Researcher: The target is the small subunit of bacterial acetolactate synthase, the regulatory part of an enzyme in branched-chain amino acid synthesis. The binder is a 68-residue minibinder.

Target sequence: MTERHTLALLLENTAGSLSRVAGLFSARAYNIESLSVAPTEDPTISRMTVVTSGSPQIIDQIVKQLNKLIDVIVLVDLSDGLRVERELLLVKMRYDSDLEKEKILKAVGKLEGVFLDTPEEVYTAQITGSSAQLDEFVRLVDSSILELARSGTLGLQLGPKSLSSK

Starting binder: GKDYTVSEDEDFILILFKNGSFIVAFDTEEGEKYLLYSKKTLRPTPIPVKDDDGLEEVVKKFEELENQ

Here is the predicted structure of the unmutated complex.
Amino acid sequence: MTERHTLALLLENTAGSLSRVAGLFSARAYNIESLSVAPTEDPTISRMTVVTSGSPQIIDQIVKQLNKLIDVIVLVDLSDGLRVERELLLVKMRYDSDLEKEKILKAVGKLEGVFLDTPEEVYTAQITGSSAQLDEFVRLVDSSILELARSGTLGLQLGPKSLSSK
Amino acid sequence: GKDYTVSEDEDFILILFKNGSFIVAFDTEEGEKYLLYSKKTLRPTPIPVKDDDGLEEVVKKFEELENQ
Repeated sequence: MTERHTLALLLENTAGSLSRVAGLFSARAYNIESLSVAPTEDPTISRMTVVTSGSPQIIDQIVKQLNKLIDVIVLVDLSDGLRVERELLLVKMRYDSDLEKEKILKAVGKLEGVFLDTPEEVYTAQITGSSAQLDEFVRLVDSSILELARSGTLGLQLGPKSLSSK
Repeated sequence: GKDYTVSEDEDFILILFKNGSFIVAFDTEEGEKYLLYSKKTLRPTPIPVKDDDGLEEVVKKFEELENQ
């Protein structure tokens, strides 16, 4: 019984902070499905979103271990409540036929994506969606993909509660 | 000219115009959504569609948005 959990952390933006988080996962062979990190409005603090999976016991261990790290200011398990999750995809695709072209247009259109460049027989698109939506998109156009970049999942809890260092 | 092709599957309609502009239509929880991708802007523009609008009405609204 494996559960997918999205964790949000505020970290001190110091040397080694990211390494200690990644090292914790590596040392215990915990799953990292997605990891994103960027500074907050306070440049000394970064926000990390980690998507992981495991048994309830493993998830509990992950949360407890992360909370013990000196760099971790606060952690929330976003999977315990209402949240929004989004991921950015940039993808370059080539088509060799009208059928492949139509497939790309349908797939991008379904996710309300934006075309950034359309040179001959190549499309570069920007798409935002859930991880599952992007996985399905990639599967549908897989044979056409020249390259892609995914940001990893960002997560934010809904409602009045906030994750803040203040 | 209004040269266009229509490609349909169970959940999705693509209207592809000769100049490269296209309209995609699909069902959402809030109803059918029609998005215009203009050759010039390359970003989705919603087309207002009523429940009883047909394909011809959607194409007519495309022409109004393309200023033709």

What does the site look like?

Modeller: It runs along a target helix bearing Glu102, Leu105, Lys106, Gly109 and Lys110, through a loop at Glu112 and Gly113, and into a strand with Val114 and Phe115. The binder meets it with four strands and a loop. All the structures and binding effects here are computed estimates, untested by experiment.

Researcher: What does Thr5→Arg do? That threonine, on the binder's first strand, has no stable contact with the target.

Modeller: The prediction is essentially unchanged, so the starting design remains the current lead. Arg5 forms a salt bridge with the target's Glu102, but an exposed ion pair may only just repay the cost of shedding water and fixing a flexible side chain.

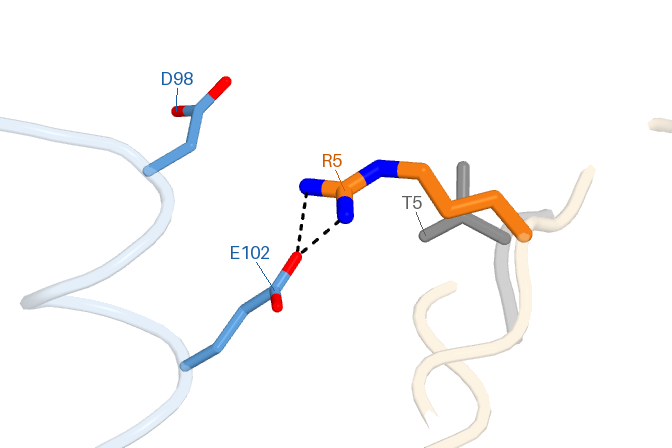
Thr5→Arg near the target's Asp98 and Glu102, with the old side chain gray, the new one orange and target residues blue. In every panel, a dashed line is a polar contact in that particular model; a bond that most other predictions lack is treated as absent in the text.

Researcher: Leu35, on the binder's fourth strand, rests against the target's Glu112. How does Leu35→Arg fare?

Modeller: It is computed to be unfavorable and is dropped. The mutant has no reliable bound arrangement, so its contacts can't be read. Although arginine complements glutamate in charge, the position may need leucine's compact, nonpolar shape.

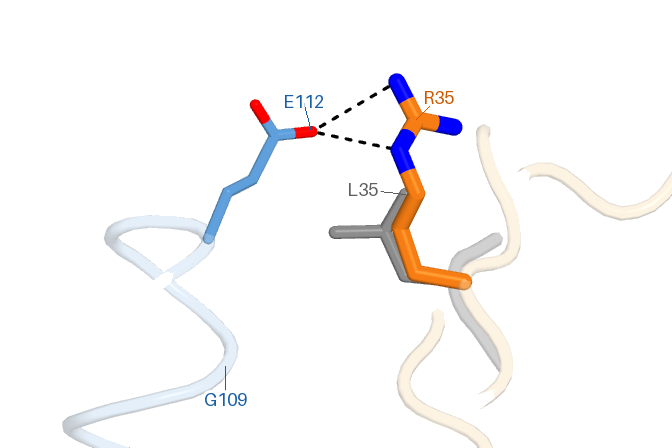
Leu35→Arg beside the target's Gly109 and Glu112.

Researcher: And Ser7→Asn? The binder's first-strand serine hydrogen-bonds to the target's Glu102 and Lys106.

Modeller: The predicted effect is neutral, and serine stays. Asn7 bonds to the same partners and also lies against them. Its amide can donate and accept hydrogen bonds, so it probably just takes over the hydroxyl's job.

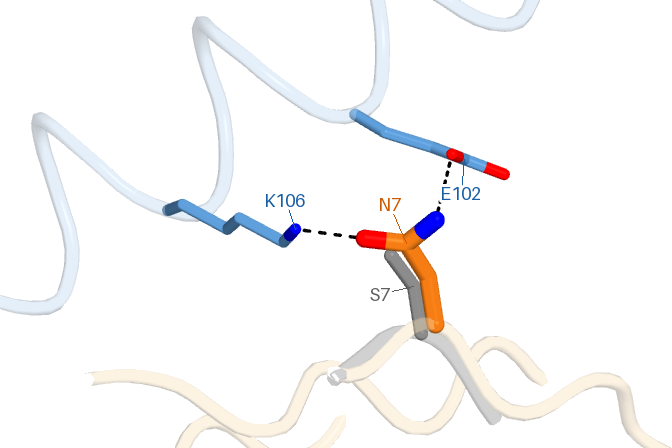
Ser7→Asn with the target's Glu102 and Lys106.

Researcher: Pro44 sits in a binder loop, touching the target's Glu112. What happens with Pro44→Leu?

Modeller: That gives a large predicted loss, and the mutant can't be placed on the target with confidence. Proline restricts the backbone, so it may hold this loop in a shape that fits the site. It stays.

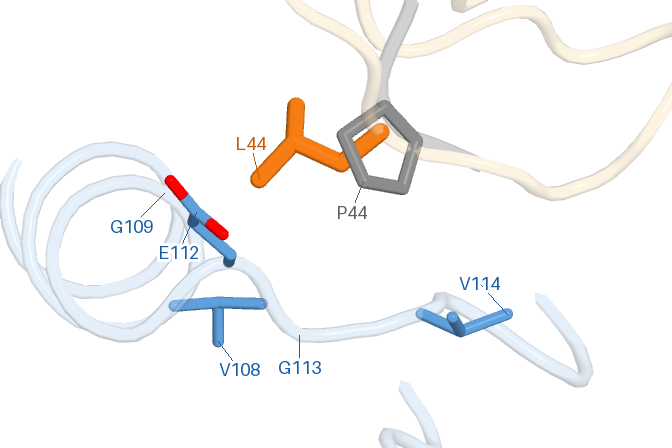
Pro44→Leu near the target's Val108, Gly109, Glu112, Gly113 and Val114.

Researcher: What about Phe12→Met, on the binder's second strand? The ring lies against the target's Lys106 and Lys110.

Modeller: This mutant comes out far ahead in the prediction and becomes the current lead. Met12 touches the same lysines, so the contacts alone don't explain the gain. Lysine has a long hydrocarbon stem beneath its charge, and flexible methionine may settle along those stems better than a rigid ring.

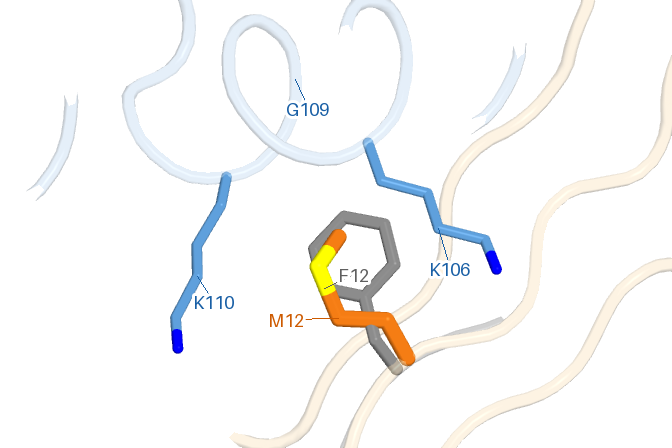
Phe12→Met with the target's Lys106, Gly109 and Lys110.

Researcher: How does Tyr34→Trp compare with that lead? The tyrosine is on the binder's fourth strand, with no lasting target contact.

Modeller: It is expected to be a stronger binder, and Trp34 is carried forward alongside Met12. Tryptophan makes no lasting target contact either. Neighboring side chains on a strand point opposite ways, so it may improve packing behind the binding face, though that is an inference.

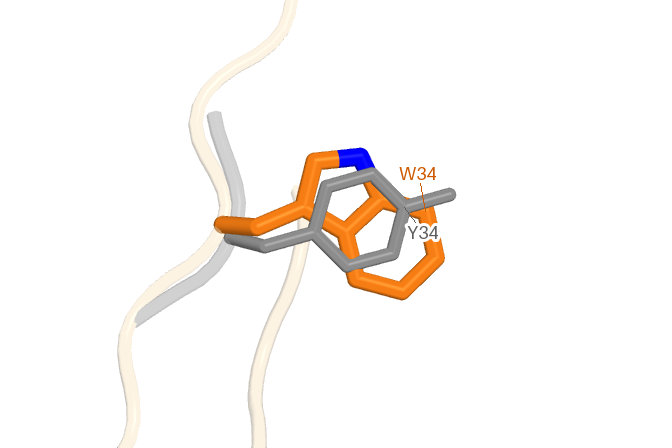
Tyr34→Trp, with no target residue close enough to be drawn.

Researcher: Phe22, on the binder's third strand, contacts the target's Leu105 and Phe115. What does Phe22→Leu give?

Modeller: The predicted effect is negative, so phenylalanine is retained. Leu22 still meets Leu105 but loses Phe115. The larger aromatic side chain seems necessary to span this hydrophobic patch from helix to strand.

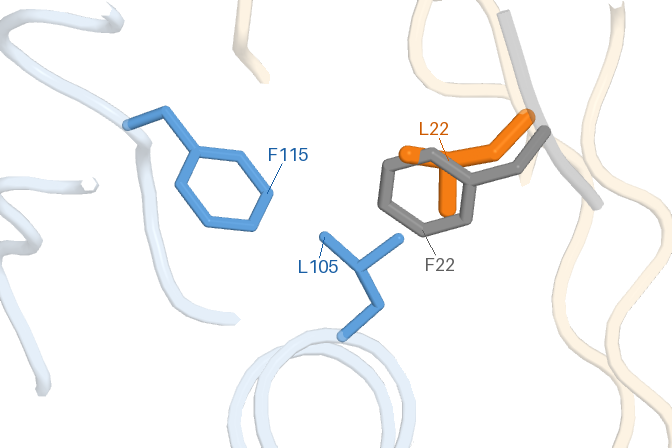
Phe22→Leu with the target's Leu105 and Phe115.

Researcher: Take Leu14→Pro. The leucine, on the binder's second strand, nestles against the target's Glu102, Leu105 and Lys106.

Modeller: It falls far behind in the prediction and is discarded. Pro14 keeps Glu102 and Lys106 but no longer reaches the hydrophobic Leu105. Proline also lacks the backbone NH used in strand pairing, so both the sheet and the interface may suffer.

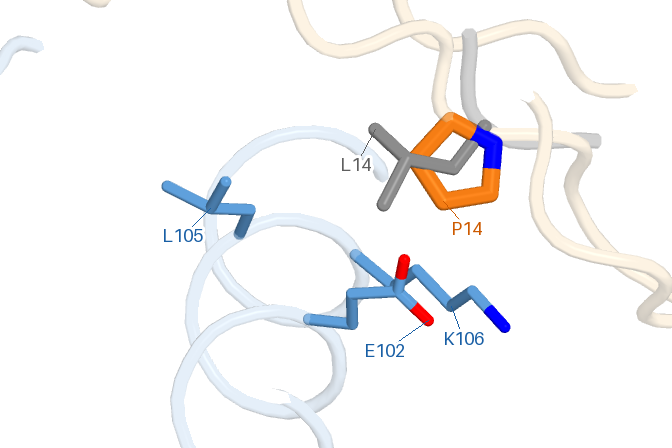
Leu14→Pro with the target's Glu102, Leu105 and Lys106.

Researcher: Back at the binder's Leu35, which leans on the target's Glu112, what about Leu35→Pro?

Modeller: That is computed to be strongly unfavorable, and leucine stays. Pro35 only grazes the target's Gly109 and Glu112 and may distort its own strand. Together with the arginine result, this suggests a need for a nonpolar side chain that has some reach and suits a sheet.

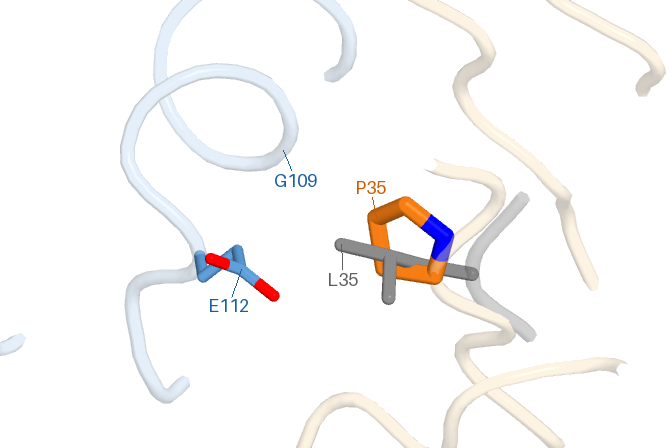
Leu35→Pro beside the target's Gly109 and Glu112.

Researcher: Consider Leu42→Gly/Pro48→Glu, both in binder loop positions. Leu42 makes a backbone-to-backbone hydrogen bond with the target's Phe115 and touches Phe115 and Thr118. Pro48 has no stable target contact.

Modeller: The pair gives a predicted gain, and both mutations join the current lead. Gly42 keeps the backbone bond while giving up the side-chain contacts, and Glu48 doesn't engage the target. Glycine might ease the loop's geometry, or glutamate might suit an exposed position, but neither can be credited separately.

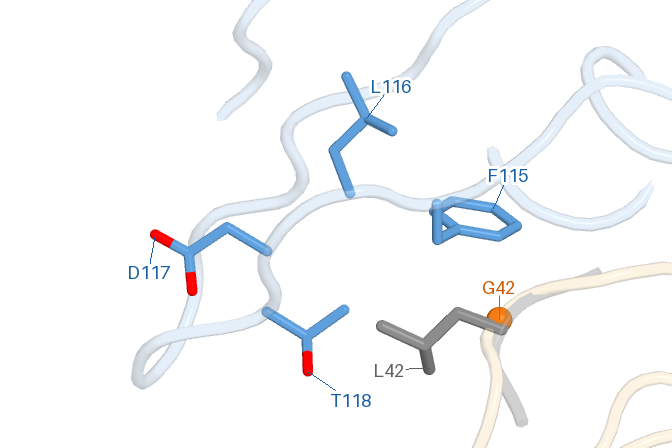
Leu42→Gly near the target's Phe115, Leu116, Asp117 and Thr118.

Researcher: Val24, on the binder's third strand, sits over the target's Gly109. How does Val24→Ala do?

Modeller: The mutant is expected to bind more weakly, so valine is kept. Ala24 has no persistent contact with the target. Glycine leaves a hollow on the helix surface, which valine probably fills and alanine is too short to reach.

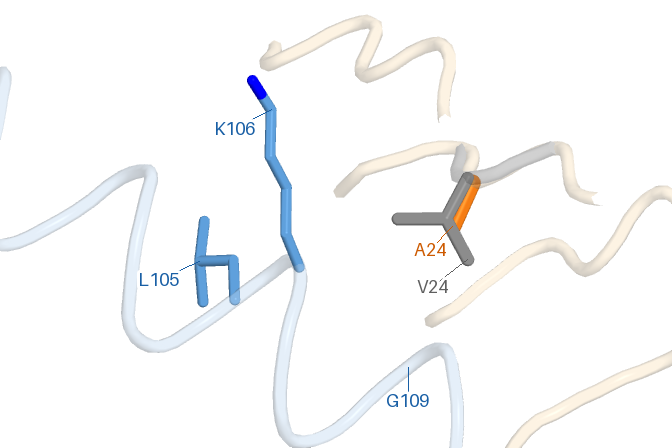
Val24→Ala facing the target's Leu105, Lys106 and Gly109.

Researcher: What about Ser7→Asp/Leu14→Glu? The binder's Ser7 hydrogen-bonds to the target's Glu102 and Lys106, while Leu14 covers those residues and Leu105.

Modeller: The predicted loss is large, no trustworthy complex emerges, and neither mutation is kept. Both acids could pair with Lys106 in principle, but they would also lie near the negative Glu102, and Glu14 would put a charge against Leu105. The result doesn't separate their effects.

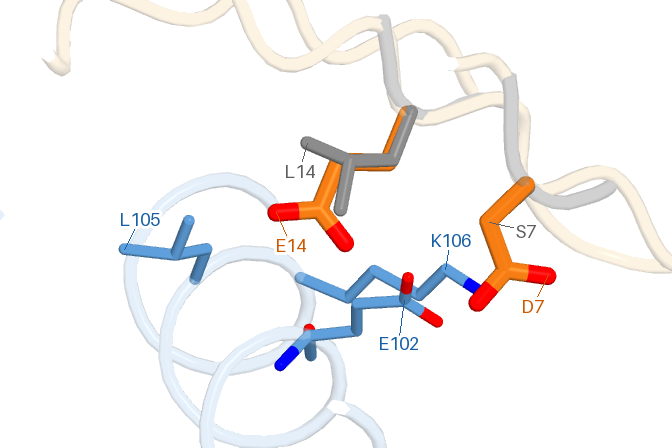
Ser7→Asp/Leu14→Glu laid onto the earlier design's pose, with the target's Glu102, Leu105 and Lys106.

Researcher: And Leu14→Asn/Phe22→Leu? Both original binder residues touch the target's Leu105, with Leu14 also meeting Glu102 and Lys106, and Phe22 meeting Phe115.

Modeller: The predicted effect is strongly negative, and the current lead stands. How this mutant would sit on the target is uncertain. Phe22→Leu already carries a predicted cost alone, and a polar asparagine plausibly adds to it by removing more of the hydrophobic cover over Leu105.

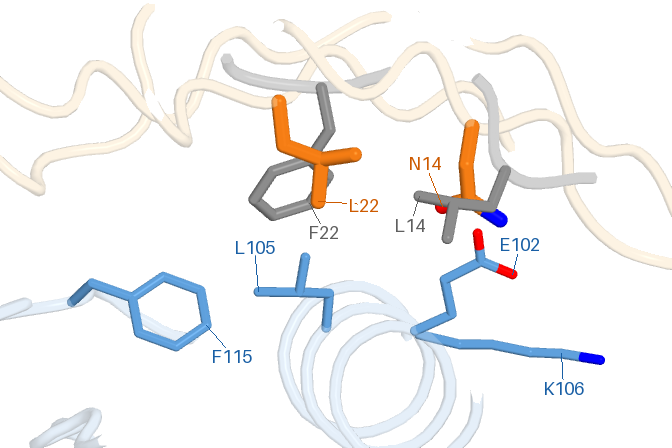
Leu14→Asn/Phe22→Leu with the target's Glu102, Leu105, Lys106 and Phe115.

Researcher: Asp11 is in a binder loop and holds no regular contact with the target. What does Asp11→Glu change?

Modeller: It comes out level in the prediction and isn't adopted. The longer Glu11 reaches the target's Lys110 to form a salt bridge. As with Arg5, competition from water may leave little net benefit.

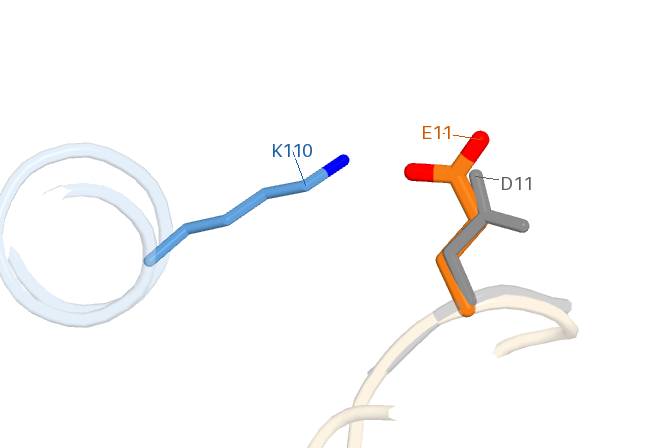
Asp11→Glu with the target's Lys110.

Researcher: How about Ile13→Leu, on the binder's second strand? The isoleucine doesn't engage the target.

Modeller: There is no clear predicted gain or loss, so isoleucine remains. Leu13 doesn't engage it either, and a similarly sized hydrophobic residue presumably serves the fold about as well.

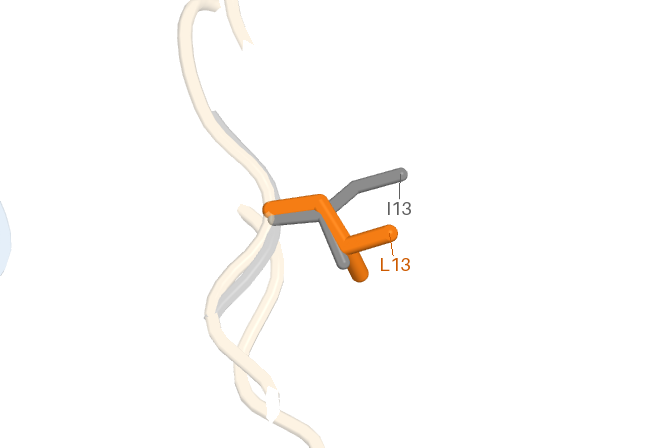
Ile13→Leu, with no target residue near enough to show.

Researcher: What of Thr28→Ser, at a binder loop position with no sustained target contact?

Modeller: It is computed to be about neutral, and the current lead is unchanged. Ser28 also stays off the interface. It keeps the hydroxyl and loses only a methyl group, which apparently matters little here.

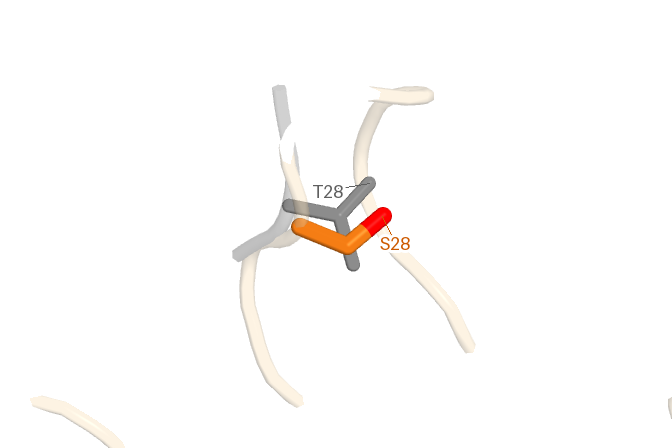
Thr28→Ser, with no target residue within drawing range.

Researcher: Take Ser7→Gln/Thr41→Tyr. The binder's Ser7 hydrogen-bonds to the target's Glu102 and Lys106, and Thr41, in a loop, just brushes the target's Phe115.

Modeller: This mutant is expected to be a much weaker binder and is set aside. Gln7 still bonds to Lys106 but only rests against Glu102, and Tyr41 lies on the target's Leu116 and Asp117. Elsewhere, the binder's Leu16 loses the contact it makes with Leu105 in the current lead. The bulkier side chains may shift the binder off that hydrophobic patch, though either mutation could be responsible.

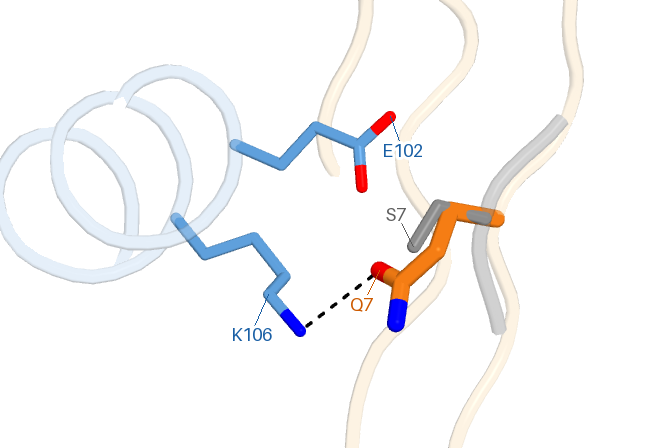
Ser7→Gln with the target's Glu102 and Lys106.

Researcher: And Asp53→Glu? That binder loop residue has no consistent contact with the target.

Modeller: The prediction barely moves, and aspartate stays. Glu53 keeps the same charge and gains no contact, which probably explains the indifference.

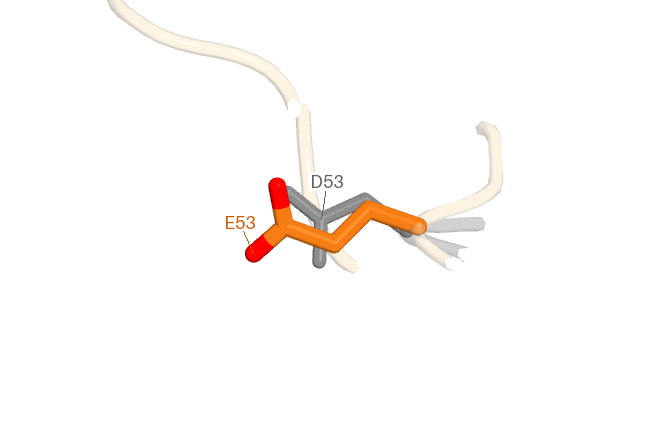
Asp53→Glu, with no target residue close enough to appear.

Researcher: Which design is best overall?

Modeller: The one carrying Phe12→Met/Tyr34→Trp/Leu42→Gly/Pro48→Glu. It comes out far ahead of the starting design in the prediction, and its interface is modelled with confidence.

Final binder: GKDYTVSEDEDMILILFKNGSFIVAFDTEEGEKWLLYSKKTGRPTPIEVKDDDGLEEVVKKFEELENQ

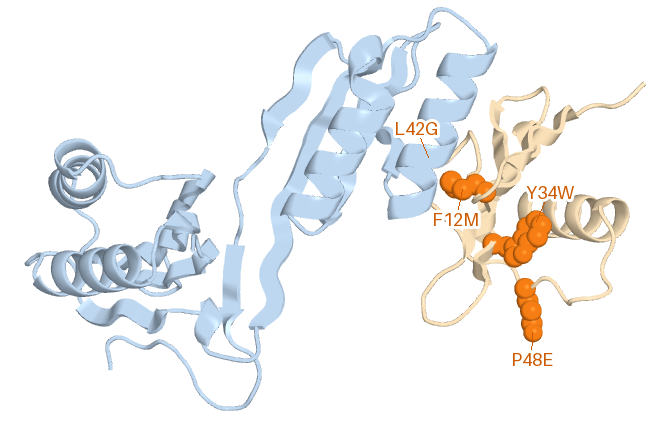
The whole final complex, with the target pale blue, the binder pale orange and the side chains that differ from the start as orange spheres.

Researcher: So what does this target want from a binder?

Modeller: The predictions favor close nonpolar cover over the target's helix and the neighboring Phe115. The binder's Leu14, Leu16 and aromatic Phe22 gather around Leu105, with Phe22 extending to Phe115. Val24 fills the space over Gly109, and flexible Met12 is preferred to phenylalanine against Lys106 and Lys110. Leu35 and Pro44 are both worth keeping beside Glu112, while tryptophan is favored at position 34, away from the interface.

On the polar side, they favor a small, neutral hydrogen-bonding residue at binder position 7, serine or asparagine, for Glu102 and Lys106. The backbone bond from position 42 to Phe115 survives without a side chain. The final model also has salt bridges from the binder's Asp9 to Lys106 and Lys33 to Glu112, plus Phe26 against Gly109 and Lys110, Tyr37 bonded to the Gly113 backbone, and Arg43 against Val114, though no mutant probes these.

The predictions argue against proline in the contacting strands, smaller side chains at positions 22 and 24, arginine at 35 and leucine at 44. Polar or charged residues at 14 also look unfavorable, though that evidence comes only from double mutants. Extra salt bridges at the rim bring no clear predicted gain, so the priority is a close nonpolar fit.